# Swapping residues in a minibinder for L-2-amino-thiazoline-4-carboxylic acid hydrolase

The target is L-2-amino-thiazoline-4-carboxylic acid hydrolase from Arcanobacterium.

Target sequence: MINNAHEAYKNLLDKAEDIGYRSPMSNNLYMVLAFFSFHVGNKDLIQHDEMKKIIDEFYDNKLIRRYLGLMNLNKPGVFKVFERGIHKRAAWIEKRRDVYPKNWDFDFSTQHVDGLYYRFTICPIAKLFQENYFAGYTPLFCAMDYKNFALMRENLHRDHIIAKGHGECDFWIVPDSITDPK

Starting binder: MKELLKEFFKEFEKEYKKLDKPSDDKIKKLVHDAGFKEAEKTKDITTALLFYFIVNKIVKKIN

In silico complex, binder last:
């Protein structure tokens, strides 16, 4: 099972957009490829329901929960550092857009006054899945964002995902201590 | 997990030393191949994915 996933992963990695292995978004892409490789390498045994269970079990792991829980974004100083990190991530990507043209593209334009807002119109995960007839699986991996932010004590508000044909993915990330965010 | 990480670095260094000024693409493939090779020694999918998550965090600090 894991051996079959390894062989499938090599093929997925070759098909995925090159975003640079030092990219601050590298974990976002390569972990999705690692998860999905279990389906591709074991199509009869690991389908959509089994993939969801694998993802859920990963986020139930004590080390993962403790690791993400170190980022308490309800603390204003920690949230500001996180916010600066997201902007540095965006700057790294745009500085290298000519080399990695299909990396995520941050747009921070917003009317929101609370939290952090950004959207993408380019998602290398959605592109890979659409181009290879795996589009039915993409929402499963988009849903991982809710688990990540919840463990960091954030409410993710999202109206659009590229995986459903909306042309963008939006992220409004609000500390869960704010009850009526604007 | 410490033992798997030690074997990952040993395998990575062995294969990396064979390369002369490798491209980013070759380094990417080598890290992921070494990571999966060690993950294959685990009994369960969650442990393999956890190990691979750690390898992905480490890869940004190599070179």
């Amino acid at each position: 099972m894991i051996n079959n996933a390894h062989e499938a992963y090599k093929n997925l990695l070759d098909k995925a957009e090159d975003i640079g292995y030092r990219s601050p978004m590298s974990n976002n892409l390569y972990m999705v490829l690692a998860f999905f490789s279990f389906h591709v390498g074991n199509k009869d045994l690991i389908q959509h329901d089994e993939m969801k269970k694998i993802i859920d079990e990963f986020y139930d792991n004590k080390l993962i929960r403790r690791y993400l829980g170190l980022m308490n974004l309800n603390k204003p100083g920690v949230f500001k550092v996180f916010e600066r990190g997201i902007h540095k991530r965006a700057a790294w990507i745009e500085k290298r857009r000519d080399v990695y043209p299909k990396n995520w593209d941050f747009d921070f334009s917003t009317q929101h006054v609370d939290g952090l807002y950004y959207r993408f119109t380019i998602c290398p995960i959605a592109k890979l899945f659409q181009e290879n007839y795996f589009a039915g699986y993409t929402p499963l991996f988009c849903a991982m964002d809710y688990k990540n932010f919840a463990l960091m004590r954030e409410n993710l508000h999202r109206d659009h995902i590229i995986a459903k044909g909306h042309g963008e993915c939006d992220f409004w990330i609000v500390p869960d201590s704010i009850t009526d965010p604007k | 997990m410490k033992e798997l990480l030690k074997e990952f670095f040993k395998e990575f260094e062995k294969e990396y030393k064979k390369l002369d000024k490798p491209s980013d693409d070759k380094i990417k493939k080598l890290v992921h191949d070494a990571g999966f090779k060690e993950a294959e020694k685990t009994k369960d999918i969650t442990t393999a994915l956890l190990f691979y998550f750690i390898v992905n965090k480490i890869v940004k600090k190599i070179n």

All structures and binding effects here are computed predictions, with nothing measured at the bench.

## D24→R and I62→V

In the starting binder, D24 (helix 2) rests against target Y21, and I62 (helix 3) makes a backbone hydrogen bond to target R22. The variant is predicted to bind far more weakly and cannot be placed reliably. Arginine may repel target R22, though neither swap is isolated.

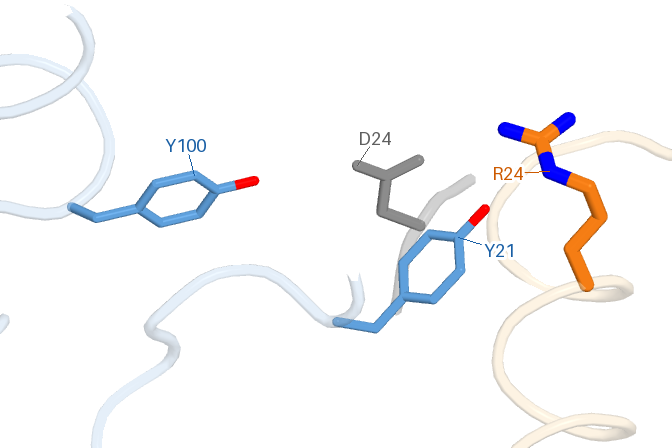
D24→R overlaid on the earlier pose near target Y21 and Y100, with the old side chain gray, the new orange and target residues blue. Only one of the repeated predictions is pictured each time, with dashes for its possible hydrogen bonds; the description keeps to bonds found in a majority of the models.

## K28→R, E40→H and N56→M

On helix 2, K28 touches target L13 and Y21, and E40 hydrogen-bonds to target H6. Helix 3's N56 grazes target N27, Y30 and M31. These swaps are predicted to diminish binding. All three gain contacts, but perhaps too little to offset losing the bond to target H6 and binder K60's backbone bond to target R22.

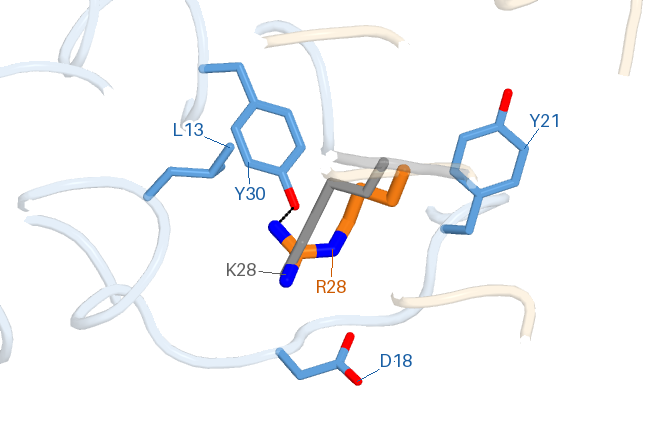
K28→R with target L13, D18, Y21 and Y30.

## N56→Q and N63→V

Binder N56 skims the target, while terminal N63 makes a backbone hydrogen bond to target R22. The pair is predicted to boost binding greatly, making this the incumbent. Q56 remains peripheral, but binder V63 and V31 now lie against target Y21, and binder D24 forms a salt bridge with target R22. Enclosing that tyrosine with nonpolar groups plausibly helps, although the swaps share the credit.

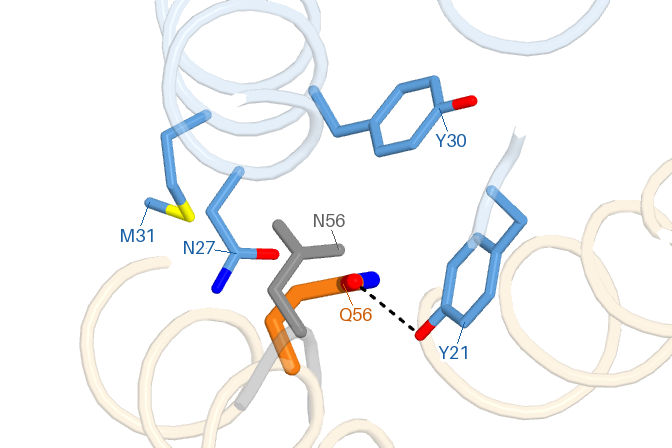
N56→Q with target Y21, N27, Y30 and M31.

## D33→E, I45→P and F53→Y

D33 on helix 2 brushes target H6 and K10. On helix 3, I45 meets target M1, F38 and I54, and F53 meets target M31, F58, I64 and Y67. The variant is predicted to bind more tightly, so all three carry forward. P45 and Y53 keep the same partners and E33 has no steady one, so their contacts explain little. Proline may suit the start of the helix.

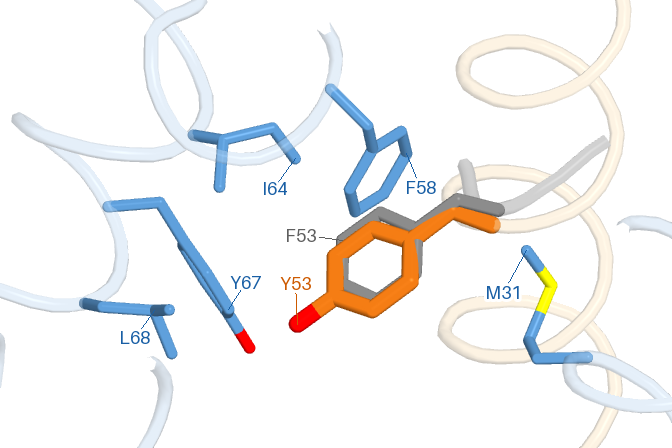
F53→Y among target M31, F58, I64 and Y67.

## D24→K, L49→I, Y53→I and K60→S

Binder D24 and K60 hold the target loop around R22, while binder L49 and Y53 cover the hydrophobic patch around target F58. Predicted binding is much weaker, with no dependable pose. Reversing the charge facing target R22 could be responsible, as could shortening K60 or fitting β-branched isoleucines into the patch.

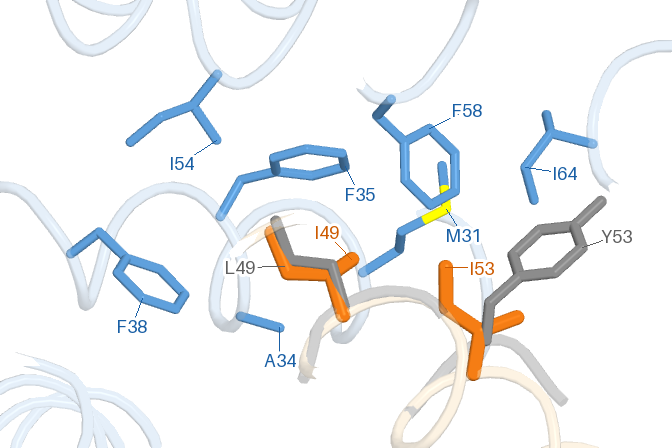
L49→I and Y53→I with target M31, F35, F38 and F58.

## I27→M, T42→E and Y52→S

Binder I27 touches target Y21, loop residue T42 grazes target I2, and helix 3's Y52 contacts target H6 and Y9. The swaps are predicted to diminish binding sharply. M27 and E42 keep their predecessors' neighbours, but S52 only brushes target M31. Losing the ring's packing and its hydroxyl's reach is the likeliest cause.

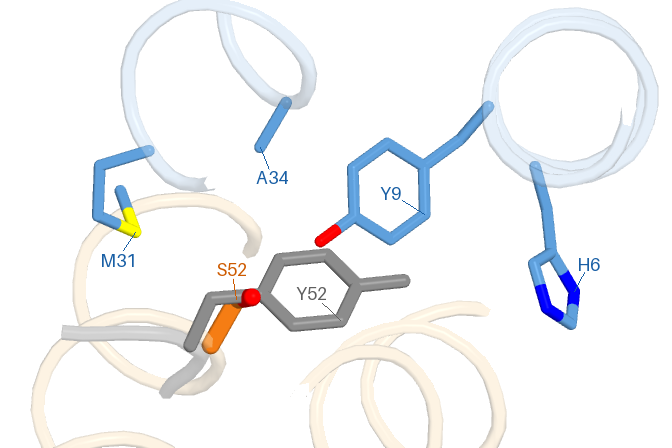
Y52→S with target H6, Y9, M31 and A34.

## D24→Q, K28→Y and A39→L

Along helix 2, D24 pairs with target R22, K28 lies against target Y21 and Y30, and A39 scarcely reaches target I2 and H6. This variant is predicted to bind far more weakly, and its placement is uncertain. Neutral glutamine cannot keep the salt bridge, and the two bulkier residues may crowd the interface.

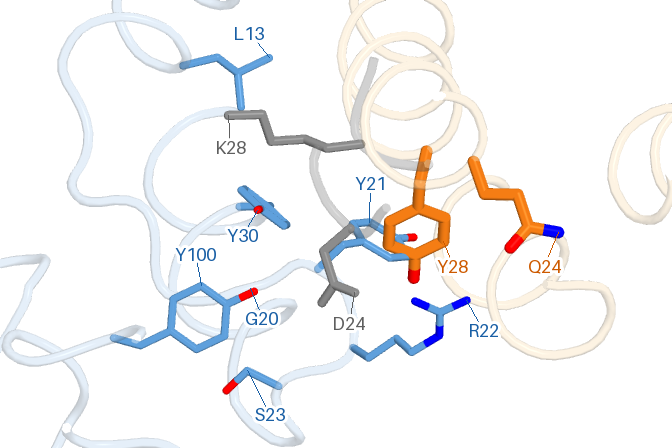
D24→Q and K28→Y overlaid on the earlier pose, with target Y21, R22 and Y30.

## I27→V, F36→T, A39→N and L50→W

Binder I27 meets target Y21, F36 spans target H6, Y9, K10 and L13, A39 skims target I2, and L50 touches target F58, N61 and I64. Predicted binding drops steeply. The pose shifts, leaving V27, T36 and N39 without steady contacts and W50 against target I64 and Y67. Helix 2 probably loses too much hydrophobic surface, and tryptophan may displace helix 3.

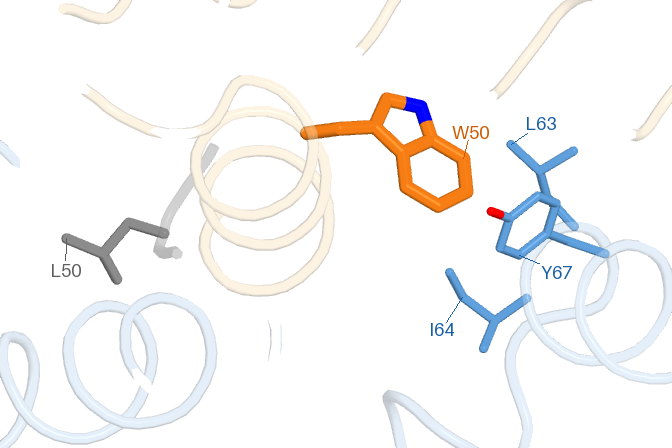
L50→W near target L63, I64 and Y67, with the old binder overlaid on the new pose.

## D24→E and L50→T

Binder D24 fits against target G20, Y21 and R22, and L50 against target F58, N61 and I64. Weaker binding is predicted. E24 keeps the salt bridge and hydrogen bonds but packs only against target R22, while T50 retains only target I64. Looser packing at either site could explain it.

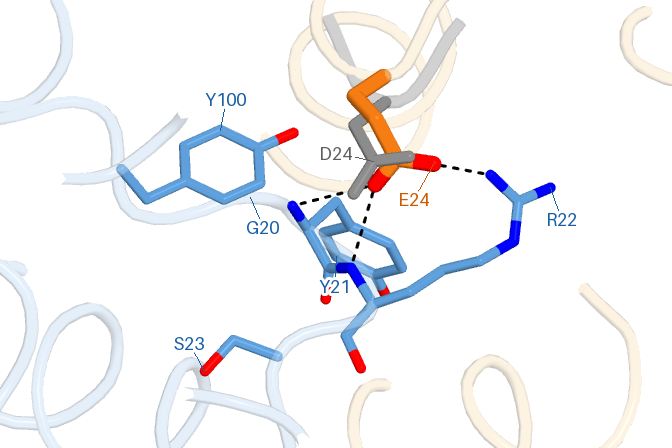
D24→E beside target G20, Y21 and R22.

## V31→L and L50→W

V31 on helix 2 leans on target Y21, and L50 on helix 3 sits by target F58, N61 and I64. Together the swaps are predicted to diminish binding greatly. W50 reaches target Y67, but L31 has no steady partner, and binder D24 loses its hydrogen bonds to the target backbone. The added bulk may unseat the binder.

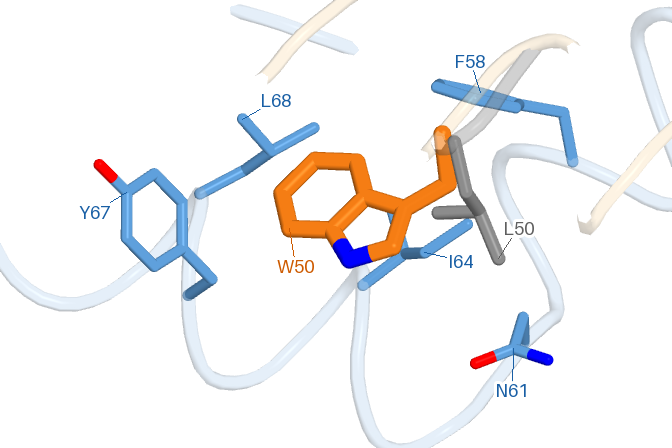
L50→W with target F58, N61, I64 and Y67.

## A39→E, D44→E and Y53→H

Binder A39 and loop residue D44 lightly touch target I2, while Y53 occupies the patch around target F58. The variant is predicted to bind much more weakly, and no trustworthy pose emerges. Smaller, more polar histidine probably suits that patch poorly, though the glutamates may contribute.

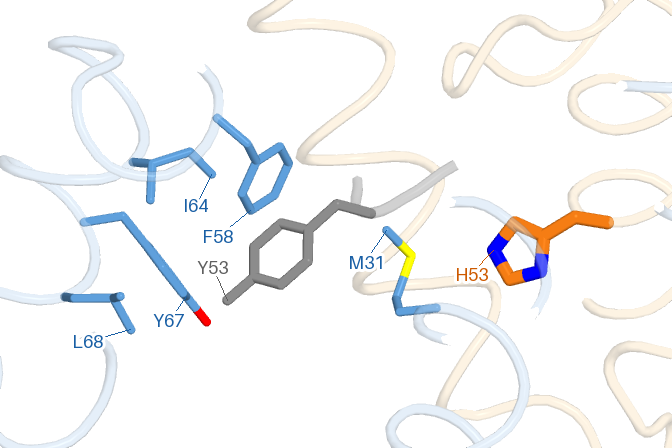
Y53→H overlaid on the earlier pose, with target M31, F58, I64 and Y67.

## K28→T, K57→R and K60→I

Binder K28 contacts target Y21 and Y30, K57 contacts target Y67, and K60 hydrogen-bonds to target S26 and the S23 backbone. A large loss of binding is predicted. T28 and R57 keep their partners, but I60 hardly reaches the target, and binder D24 loses its bonds to the target backbone. Removing K60's long, hydrogen-bonding side chain likely loosens this end.

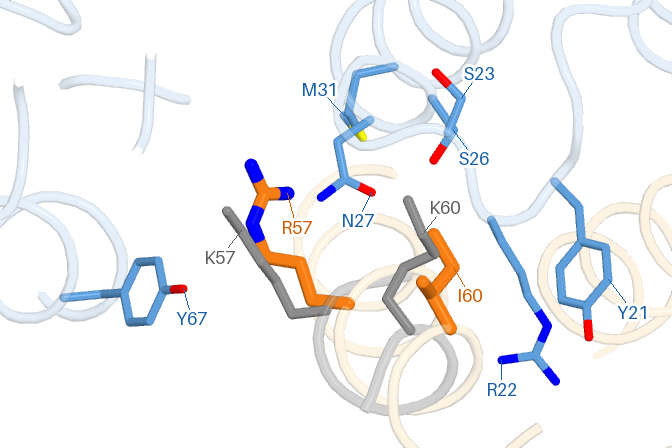
K60→I and K57→R with target R22, S23, S26 and Y67.

## H32→T, A34→L, L50→I and K57→N

On helix 2, H32 contacts target Y9, L13 and Y30, while A34 has no steady partner. On helix 3, L50 meets target F58, N61 and I64, and K57 meets target Y67. The set is predicted to boost binding and gives the new incumbent.

T32 nestles against target Y9, K10 and L13, with a backbone hydrogen bond to target H6. N57 hydrogen-bonds to target Y67, I50 keeps the same partners, and L34 stays off the interface. Binder E33 also gains a salt bridge with target K10. The new polar contacts may jointly account for the gain.

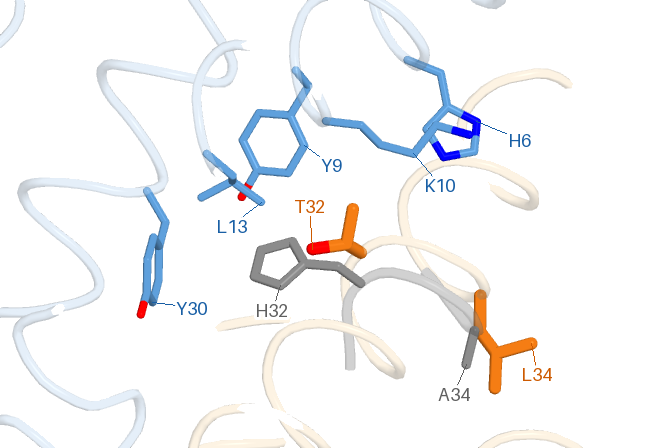
H32→T and A34→L with target H6, Y9, K10 and L13.

## I27→P and Y52→F

Binder I27 rests on target Y21, and Y52 hydrogen-bonds to target Y9. This variant is predicted to bind more weakly. Both positions keep their packing, but F52 lacks the bonding hydroxyl. Proline may also distort helix 2, consistent with nearby D24 losing its bonds to the target backbone.

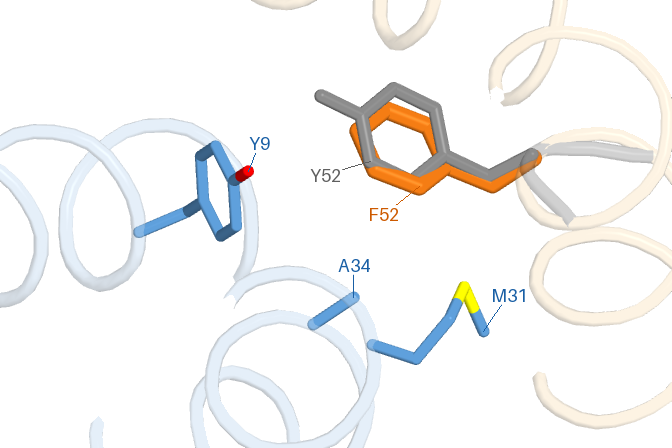
Y52→F with target Y9, M31 and A34.

## T32→V, E40→V, L49→F and K60→E

Binder T32 and E40 bond to target H6, L49 sits among target A34, F35, F38 and F58, and K60 bonds to target Y21, S23 and S26. The swaps are predicted to diminish binding severely. Those hydrogen bonds vanish, and F49 trades target F58 for I54. The lost polar contacts are a plausible cause.

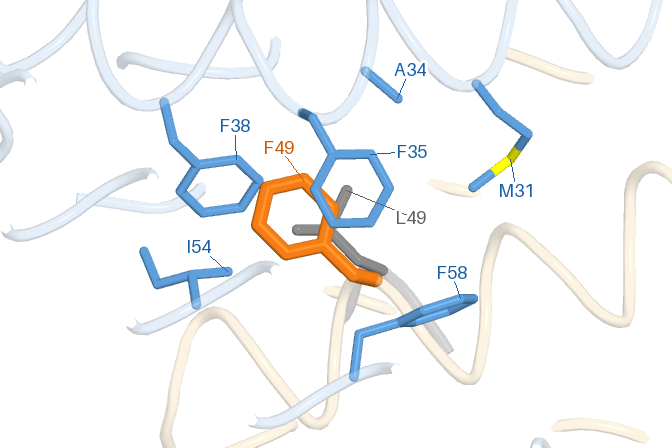
L49→F among target A34, F35, F38, I54 and F58.

## E40→Q and Y53→F

Binder E40 hydrogen-bonds to target H6, and Y53 touches target M31, F58, I64 and Y67. Predicted binding is essentially unchanged, so the incumbent stays. Q40 drops the bond and F53 keeps the ring contacts, suggesting that neither that bond nor Y53's hydroxyl is essential.

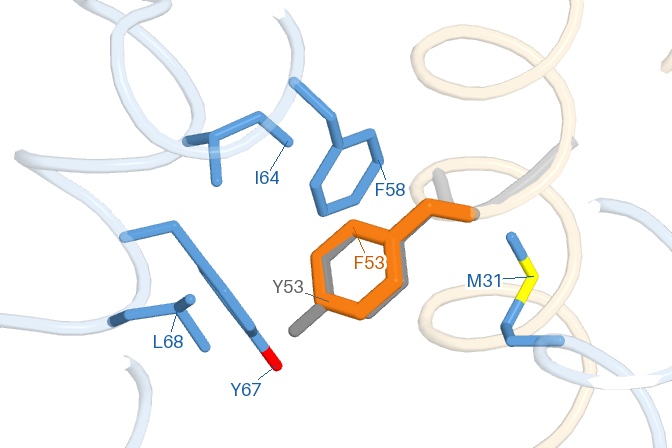
Y53→F among target M31, F58, I64 and Y67.

## What the target wants from a binder

The best design carries H32→T, D33→E, A34→L, I45→P, L50→I, F53→Y, N56→Q, K57→N and N63→V. It has a confidently modelled interface and is predicted to bind far more tightly than the start.

Final binder: MKELLKEFFKEFEKEYKKLDKPSDDKIKKLVTELGFKEAEKTKDPTTALIFYYIVQNIVKKIV

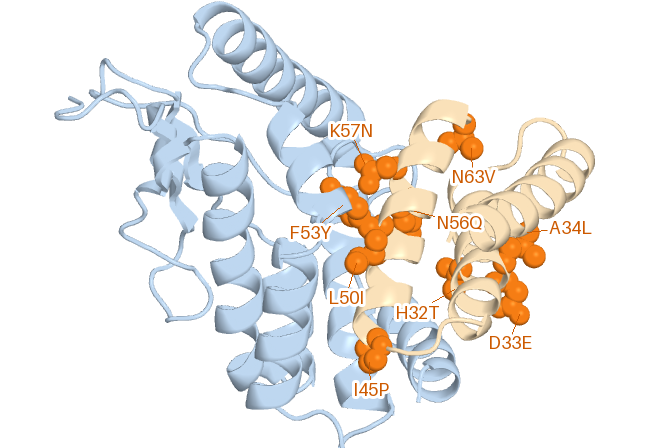
The final complex, with the target pale blue, the binder pale orange and changed side chains as orange spheres.

The swaps come in groups, so individual preferences are inferred. At the target's Y21–R22 loop, the predictions favor aspartate at binder position 24, lysine at 60, and modest nonpolar side chains at 27, 31 and 63. Along the target's first helix, they favor binder T32 and E33, with aromatic F36 and Y52. For the patch around target F58, they favor leucine at binder position 49, leucine or isoleucine at 50, and tyrosine or phenylalanine at 53, with N57 bonding at the edge.

The predictions argue against replacing binder D24 or K60, shrinking the rings at 36, 52 or 53, and introducing tryptophan at 50 or proline at 27.